# A nanobody against the helix and strand surface of an anti-sigma factor antagonist

The target was an anti-sigma factor antagonist from *Planomonospora parontospora*. Its binding site combined a strand edge with a neighboring helix bearing charged, polar and hydrophobic side chains, and extended to a second helix.

Target sequence: MAWANPPGSGTLSVLTGLRGAVVIVRPTGELTMSTAPYFRTRLEQAAVFNTPPRVVVDTEEITFCDSAGLDVLTAVLHEIERGGGRLVLSGRNDRLLRILKTTGMDGRLQPYATTEDAVSHLAAFE

Starting nanobody: QVQLVETGGGLVQPGGSLRLSCAASGFTFSESSMGWARQVPGKGLEWVSYIFPDGNIIYQDSVKGRFTISRDNAKSTVYLQMNSLKPEDTAVYYCATRKMLGGPFTVSDSWGQGTQVTVSS

Predicted structure:
């Protein structure tokens, strides 16, 4: 069940795994100004794992996300694209989807319904 | 010069266990990421597990729960404990260390010579 338990940052913990060449990052809890540096570190570690980076962020267990959380996702996405890679979201999360729509990010960061769909998409990306 | 020397491979039956060791020299071990990758016959190289200097660990889904990576900074050694071994785990296992280059997500890996693990009845 548990990984070697990664240290959390207050109200956030992050699990990271691999499916072939695709890295899956699953945050649990809140993406806020106080947790953003920890989340950024975990995303950056995921992004260097393979070249080009192929990262899925599984959003299902995110309970709260503010503008600092979105800024991290956006910043890492841009860095990954500069390297020829791709970051996508997965999972059902009505609260996050509402925030994406409110901030105008839903066109760029529309989540795949499942992590499996996202992984399949990224496995075909070349 | 970076040197990585793997030991502990061998022939084992399905369900068995092996422990790989990788002795490292020529760099600041405690500040470096360490990993294990494997080359399955007829397939490409794939990462199995990776441990960062801050203690964060990543596992390939197919080995999660069966394999455990660990490091001993005092001995400059990284380990891979492999339990519940399956025939599909048969591969040459390589130890690696990663150096970050200046560009975003740009890295240089150094590799050992590898150790054979064969899981067969």
């Amino acid at each position: 069940m548990a990984w070697a338990n990664p240290p959390g940052s207050g109200t956030l913990s992050v699990l990271t795994g691999l499916r072939g060449a695709v890295v899956i990052v699953r945050p649990t809890g809140e993406l806020t100004m106080s947790t953003a540096p920890y989340f950024r570190t975990r995303l950056e570690q995921a992004a260097v794992f393979n070249t080009p980076p192929r990262v899925v962020v599984d959003t299902e267990e995110i309970t709260f996300c503010d503008s600092a959380g979105l800024d991290v996702l956006t910043a890492v996405l841009h860095e990954i694209e500069r390297g020829g890679g791709r970051l996508v979201l997965s999972g059902r999360n009505d609260r996050l989807l509402r925030i994406l729509k409110t901030t105008g990010m839903d066109g760029r960061l529309q989540p795949y319904a499942t992590t499996e769909d996202a992984v399949s998409h990224l496995a075909a990306f070349e | 010069q970076v040197q990585l020397v793997e030991t502990g491979g061998g022939l084992v039956q399905p369900g068995g266990s092996l422990r790989l060791s990788c002795a490292a020299s020529g760099f600041t071990f405690s500040e470096s990421s360490m990993g294990w990758a494997r080359q399955v016959p007829g397939k490409g190289l794939e990462w199995v597990s990776y441990i960062f200097p801050d203690g964060n660990i990543i596992y390939q889904d197919s080995v999660k729960g069966r394999f455990t990576i660990s490091r001993d900074n005092a001995k400059s050694t990284v380990y891979l404990q492999m339990n519940s071994l399956k025939p599909e785990d048969t591969a040459v296992y390589y130890c690696a260390t990663r150096k970050m280059l200046g560009g975003p997500f740009t890295v240089s890996d150094s590799w050992g010579q590898g150790t054979q693990v064969t899981v067969s009845s």

Residues are numbered sequentially along each chain, not by an antibody scheme. All structures were computed rather than measured, so every effect on binding should be read as a prediction.

In the starting model, the binder's Trp47, Tyr50 and Ile58 gathered around target Phe49. Binder Phe52 lay against target Gln45, and binder Asp54 formed a salt bridge with target Arg42. The binder's Tyr59 and Asp61 made backbone hydrogen bonds to target Leu18, while its Phe105 reached the second helix. Each step mutated the baseline, the best binder so far.

## CDR2 between strand and helix

Step 1 combined Ile58Leu in CDR2 with Thr106Gly and Asp109Tyr in CDR3, and predicted affinity fell sharply. Ile58 had rested against target Thr16, Gly17 and Phe49, whereas neither CDR3 residue had a steady contact. The variant could not be placed reliably on the target, leaving the cause unresolved.

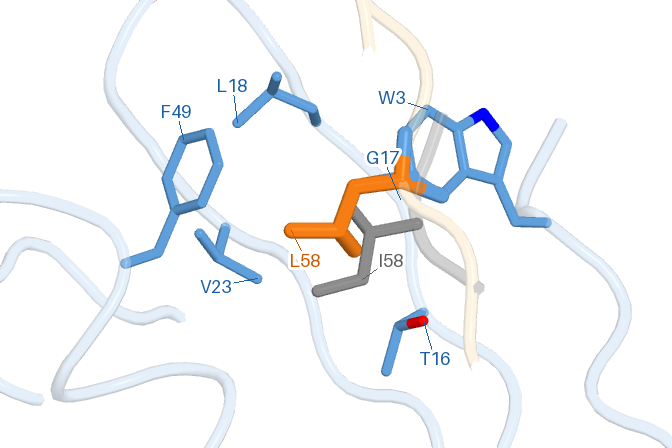
Ile58Leu is shown near target Thr16, Gly17 and Phe49, with the old side chain gray, the new one orange and target residues blue. Here and below, any dashes link polar atoms that lie close in one sampled model; the text goes by what most predictions agree on, which may be fewer bonds.

Step 2 joined Ile58Leu and Asp109Tyr to Glu31Ser in CDR1 and was computed to be strongly unfavorable. Glu31 had no steady partner, and again no dependable complex emerged. Suspicion fell on the two mutations shared with step 1, although neither was tested alone.

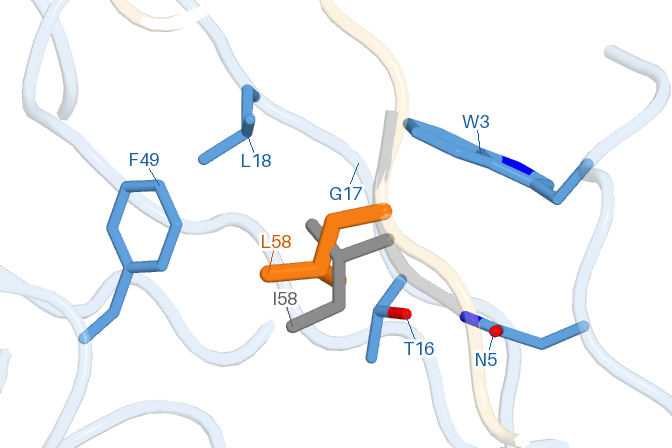
Ile58Leu is shown beside target Thr16, Leu18 and Phe49.

In step 3, Ile57Ala in CDR2 was predicted to impair binding. Isoleucine had only grazed target Ala4 and Thr16. Alanine made no steady contact, and the adjacent binder Asn56 lost its packing against target Arg42, suggesting that the branched side chain helped position the loop.

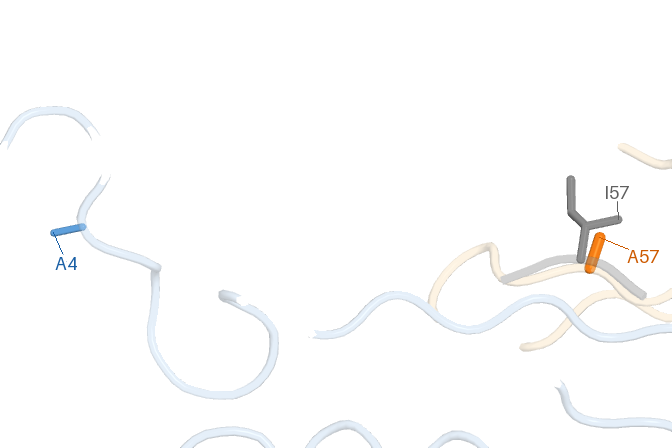
Ile57Ala is shown with target Ala4.

Step 4 introduced Asn56Phe and Ile58Phe in CDR2 with Thr106Ser in CDR3. Predicted affinity rose, and the variant became the baseline. Phe56 gave up asparagine's hydrogen bond to target Gln45 but kept contact with Arg42 and added Asn5, Pro6 and Thr16. Phe58 still met target Thr16 and Phe49, and exchanged Gly17 for Leu18, Val23, Gln45 and Ala46. Binder Phe52 also gained contact with target Val48 and Phe49, while Ser106, like the threonine before it, had no steady partner. The two rings plausibly filled the space between strand and helix more completely, though their contributions could not be separated.

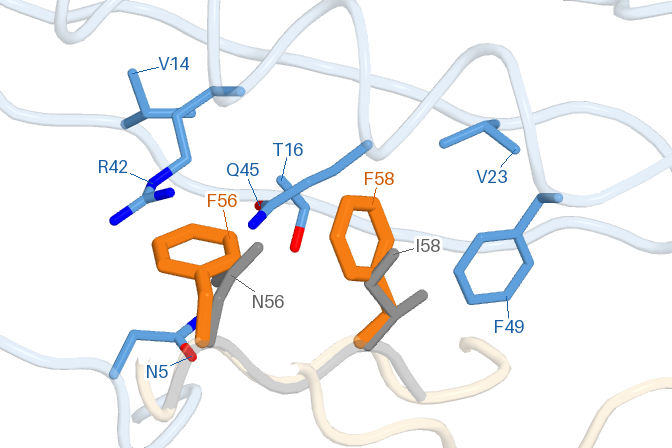
Ile58Phe and Asn56Phe are shown among target Thr16, Val23, Arg42, Gln45 and Phe49.

## The helix face around target Gln45 and Val48

Step 5, Asp109His in CDR3, was predicted to be highly beneficial and was carried forward. Aspartate had made no steady contact, and histidine merely brushed target Val48, but the surroundings shifted. Binder Tyr50 gained packing against target Val48, binder Pro104 against target Glu44, and binder Phe105 against target Val76. Meanwhile, target Val48 lost its contact with Phe105 and its backbone hydrogen bond from binder Arg98. Replacing a carboxylate near this hydrophobic patch may have let CDR3 settle more favorably.

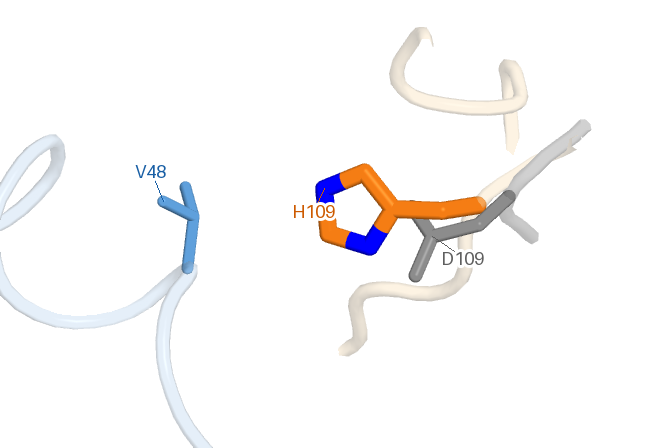
Asp109His is shown next to target Val48.

Step 6 made Phe52Tyr and Phe58Ser in CDR2 and Phe105Trp in CDR3, and predicted affinity dropped steeply. Phe52 had covered target Gln45 and Val48, Phe58 had bridged strand and helix, and Phe105 had touched target Glu44, Ala47, Val76, Glu79 and Ile80. No reliable pose remained. Removing one ring while enlarging two others probably spoiled the fit.

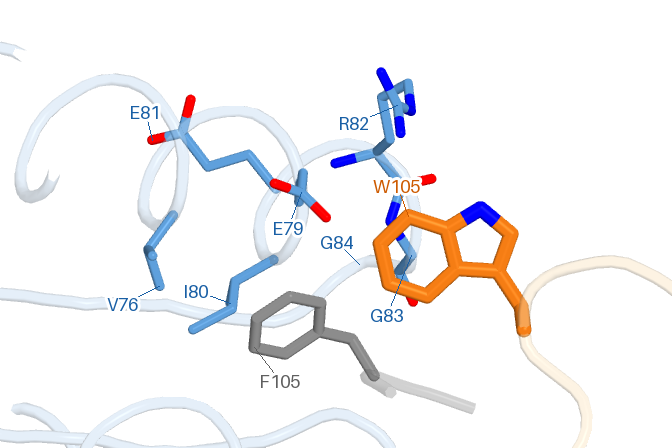
Phe105Trp is overlaid on the earlier pose near target Val76, Glu79 and Ile80.

Phe52Val alone, in step 7, was predicted to be severely deleterious. The model no longer settled on a trustworthy complex. Valine is hydrophobic but short, and presumably could not replace the broad ring lying over target Gln45 and Val48.

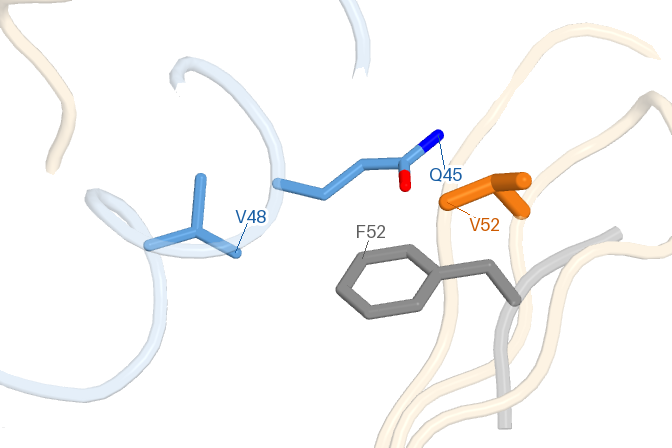
Phe52Val is shown with target Gln45 and Val48.

Step 8 changed CDR2 through Gly55Leu, Phe56Trp and Phe58Leu, a set computed to be very unfavorable. Position 55 traded a glancing contact with target Pro6 for one with Ala4. Trp56 kept the partners of phenylalanine and added target Val14 and Gln45. Leu58, however, held only target Thr16 and Phe49, losing Val23, Gln45 and Ala46. One reading was that wider contact at position 56 could not compensate for poorer filling at 58.

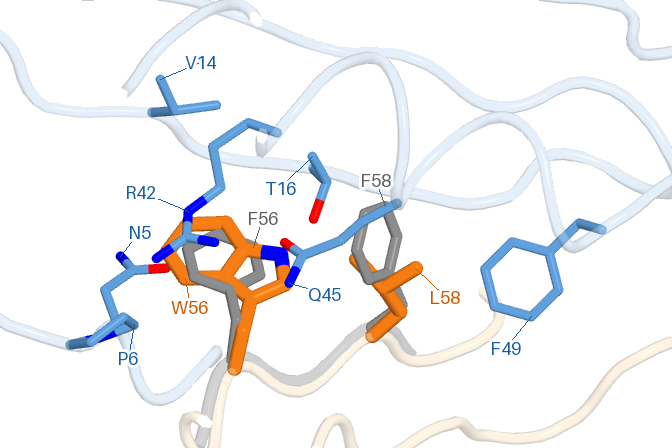
Phe56Trp and Phe58Leu are shown among target Val14, Thr16, Arg42, Gln45 and Phe49.

With Phe52His in step 9, predicted affinity fell far below the baseline. The packing against target Gln45 and Val48 gave way to an uncertain pose. Histidine is aromatic but smaller and more polar, so together with valine it suggested a need for both size and a nonpolar face.

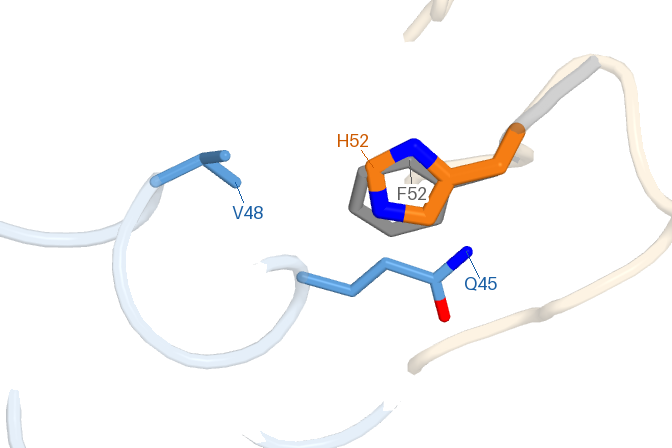
Phe52His is overlaid on the earlier pose beside target Gln45 and Val48.

## Target Glu44 and the neighboring aromatic cluster

Step 10 brought together Gly55Phe in CDR2 with Arg98Gly and Met100Arg in CDR3. It was predicted to improve binding and became the baseline. Positions 55 and 98 lost faint contacts with target Pro6 and Val48, respectively. Where methionine had no steady partner, Arg100 lay against target Glu44 and hydrogen-bonded to its backbone. A long, positively charged donor suits such an acidic site and may explain the gain, but no salt bridge was seen and the mutation was not isolated.

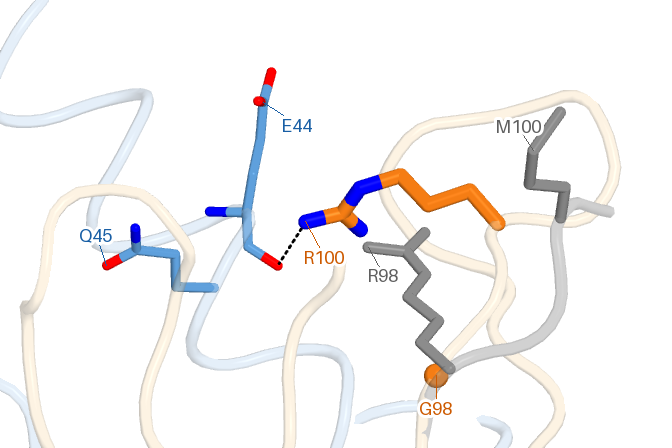
Met100Arg and Arg98Gly are shown near target Glu44 and Gln45, with the old binder overlaid on the new pose.

In step 11, Tyr50Ile and Phe56Leu in CDR2, with Arg100Gln, were predicted to impair binding greatly. Tyr50 had covered target Val48 and Phe49, Phe56 had by then settled against target Thr16, Arg42 and Gln45, and Arg100 had held target Glu44. The variant had no credible placement, perhaps because aliphatic side chains replaced the flat rings poorly.

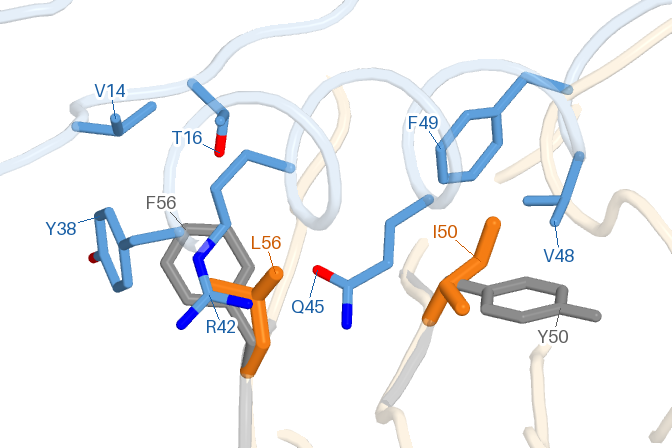
Phe56Leu and Tyr50Ile are overlaid on the earlier pose near target Thr16, Arg42, Val48 and Phe49.

Step 12 paired the reversions Phe56Asn and Phe58Ile with His109Tyr, and predicted affinity fell markedly. Asn56 recovered its hydrogen bond to target Gln45 but lost Thr16, and Ile58 reached only target Thr16 and Phe49. His109 had come to lie against target Val48, whereas Tyr109 bonded to that residue's backbone. Binder Asp61 and Lys64 also lost hydrogen bonds to the target strand. The new polar contacts apparently did not repay these losses.

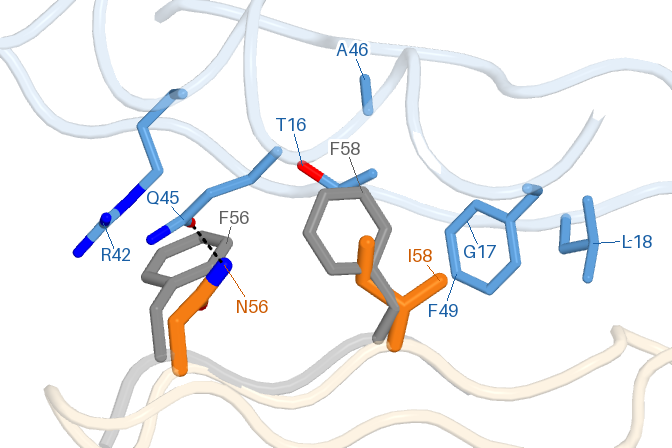
Phe58Ile and Phe56Asn are shown with target Thr16, Arg42, Gln45 and Phe49.

Step 13 repeated Phe56Asn and Phe58Ile, now with His109Asp, and was computed to be highly unfavorable. With both CDR2 rings and the histidine beside target Val48 removed, no reliable complex formed. The variant differed from that of step 12 only at position 109, consistent with aspartate being poorly suited there.

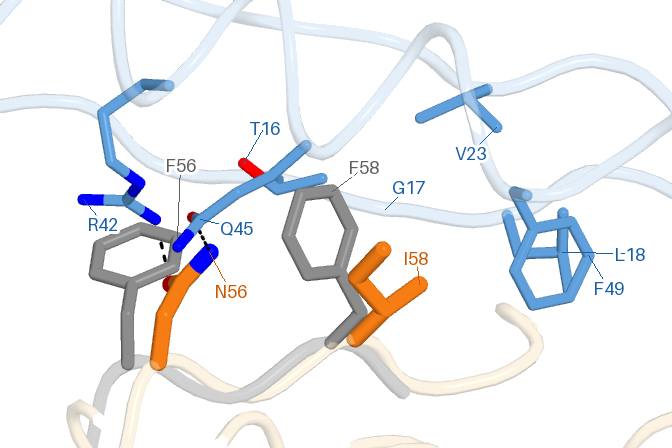
Phe58Ile and Phe56Asn are shown near target Thr16, Val23, Arg42 and Phe49.

## CDR2 and CDR3 along the helices

Step 14 combined Phe52Tyr with the CDR3 mutations Arg100Lys and Pro104Leu, and was predicted to be strongly deleterious. Tyr52 stayed against target Gln45 and bonded to its backbone, but left Val48. Lys100 kept the positive charge yet lost target Glu44, and Leu104 touched target Glu79 instead of Glu44. Binder Tyr50 and His109 also parted from target Val48. The added hydrogen bond seemed a poor exchange for this loosening along the helix.

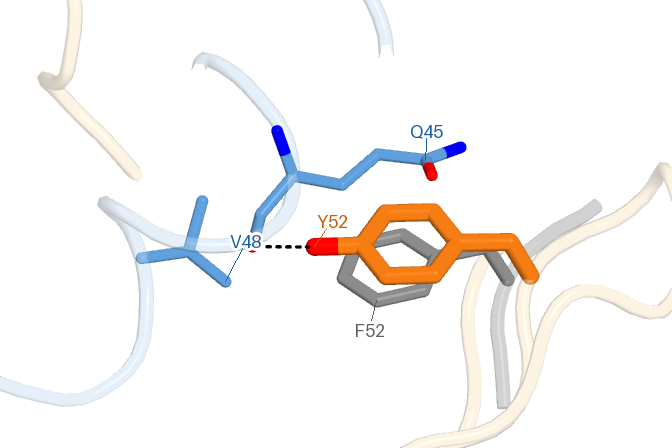
Phe52Tyr is shown beside target Gln45 and Val48.

Tyr50Asn and Tyr59Leu in CDR2, with Arg100Gly, made up step 15, in which predicted affinity fell heavily. The mutations removed the ring over target Val48 and Phe49 and the side chain at target Glu44, and the pose became uncertain. Tyr59 had bonded to target Leu18 through its backbone, which leucine could in principle also do, so its part was unclear.

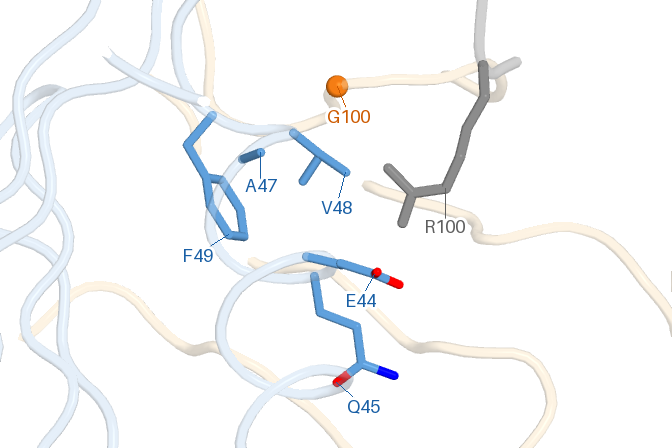
Arg100Gly is overlaid on the earlier pose near target Glu44, Gln45 and Val48.

Step 16 applied Tyr50Val, Phe52Ser and Phe56Glu to CDR2 and was predicted to impair binding severely. Those rings had covered the target helix from Arg42 to Phe49, and without them the binder could not be placed with confidence. Small or polar replacements probably buried too little hydrophobic surface, even though glutamate complemented target Arg42 in charge.

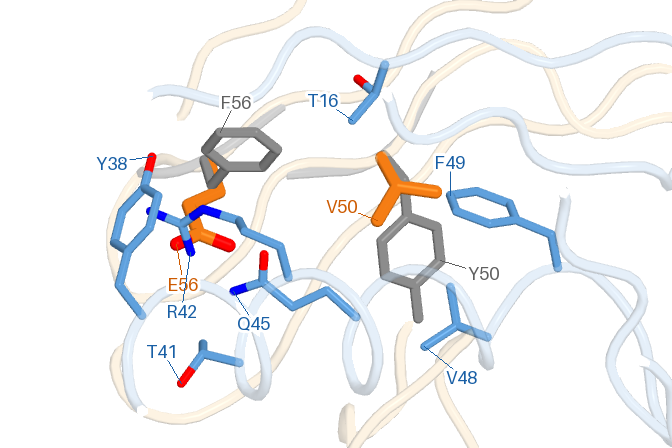
Phe56Glu and Tyr50Val are overlaid on the earlier pose near target Arg42, Gln45, Val48 and Phe49.

In step 17, Pro104His in CDR3 was computed to be unfavorable. Proline had rested against target Glu44, whereas histidine only skimmed target Glu79 and Arg82. Binder Arg100 lost its hydrogen bond to target Glu44, and binder His109 its packing against target Val48. Proline restricts the backbone and may have held the loop in position for both.

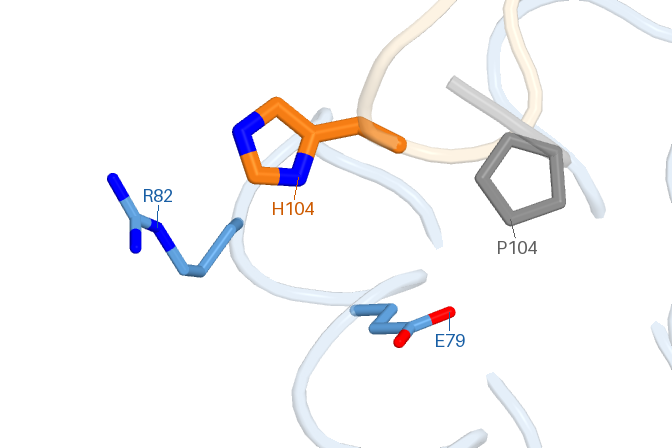
Pro104His is shown near target Glu79 and Arg82, with the old binder overlaid on the new pose.

Step 18 introduced Phe52Ile, Arg100Ser and Pro104Ile, with a large fall in predicted affinity. The replaced residues had engaged target Glu44, Gln45 and Val48, and no dependable pose survived. The result agreed with the single mutations at positions 52 and 104 without showing which change mattered most.

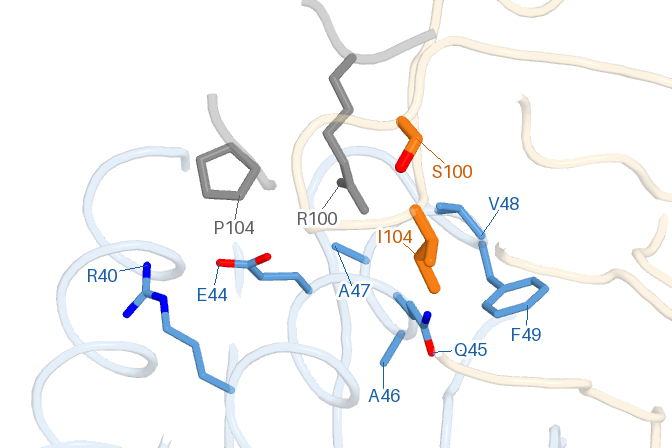
Pro104Ile and Arg100Ser are overlaid on the earlier pose near target Glu44, Gln45 and Val48.

## The interface as a whole

The best design was the baseline from step 10, with predicted affinity far above that of the start and a confidently modeled interface. It carried Gly55Phe, Asn56Phe, Ile58Phe, Arg98Gly, Met100Arg, Thr106Ser and Asp109His.

Final nanobody: QVQLVETGGGLVQPGGSLRLSCAASGFTFSESSMGWARQVPGKGLEWVSYIFPDFFIFYQDSVKGRFTISRDNAKSTVYLQMNSLKPEDTAVYYCATGKRLGGPFSVSHSWGQGTQVTVSS

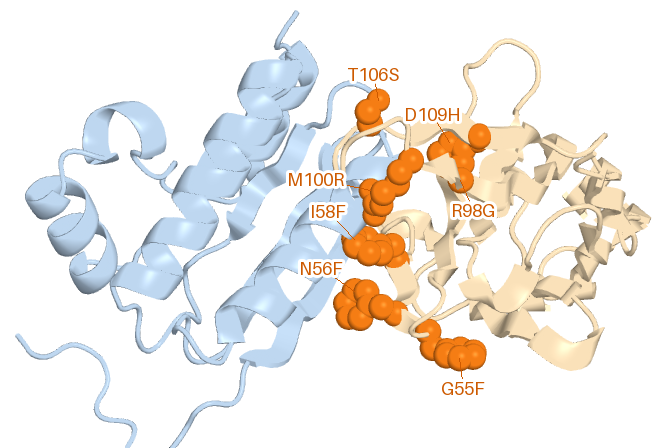
The final complex is shown with the target pale blue, the binder pale orange and side chains that differ from the start as orange spheres.

The predictions favored an aromatic CDR2 surface: Tyr50 over target Val48 and Phe49, Phe52 over target Gln45 and Val48, and Phe56 and Phe58 spanning strand and helix. The evidence was most direct for Phe52, since the others changed only in combinations. Around these rings, the best model kept salt bridges from binder Asp54 and Asp61 to target Arg42 and Arg19, respectively, and backbone pairing with target Leu18.

In CDR3, the predictions favored histidine over aspartate at 109, beside target Val48, and proline over histidine at 104. With less certainty, they supported Arg100 at target Glu44 and Phe105 between the helices. They argued against shortening binder Ile57, replacing the interface rings of CDR2 with smaller or more polar side chains, and gaining a hydrogen bond at the expense of hydrophobic packing.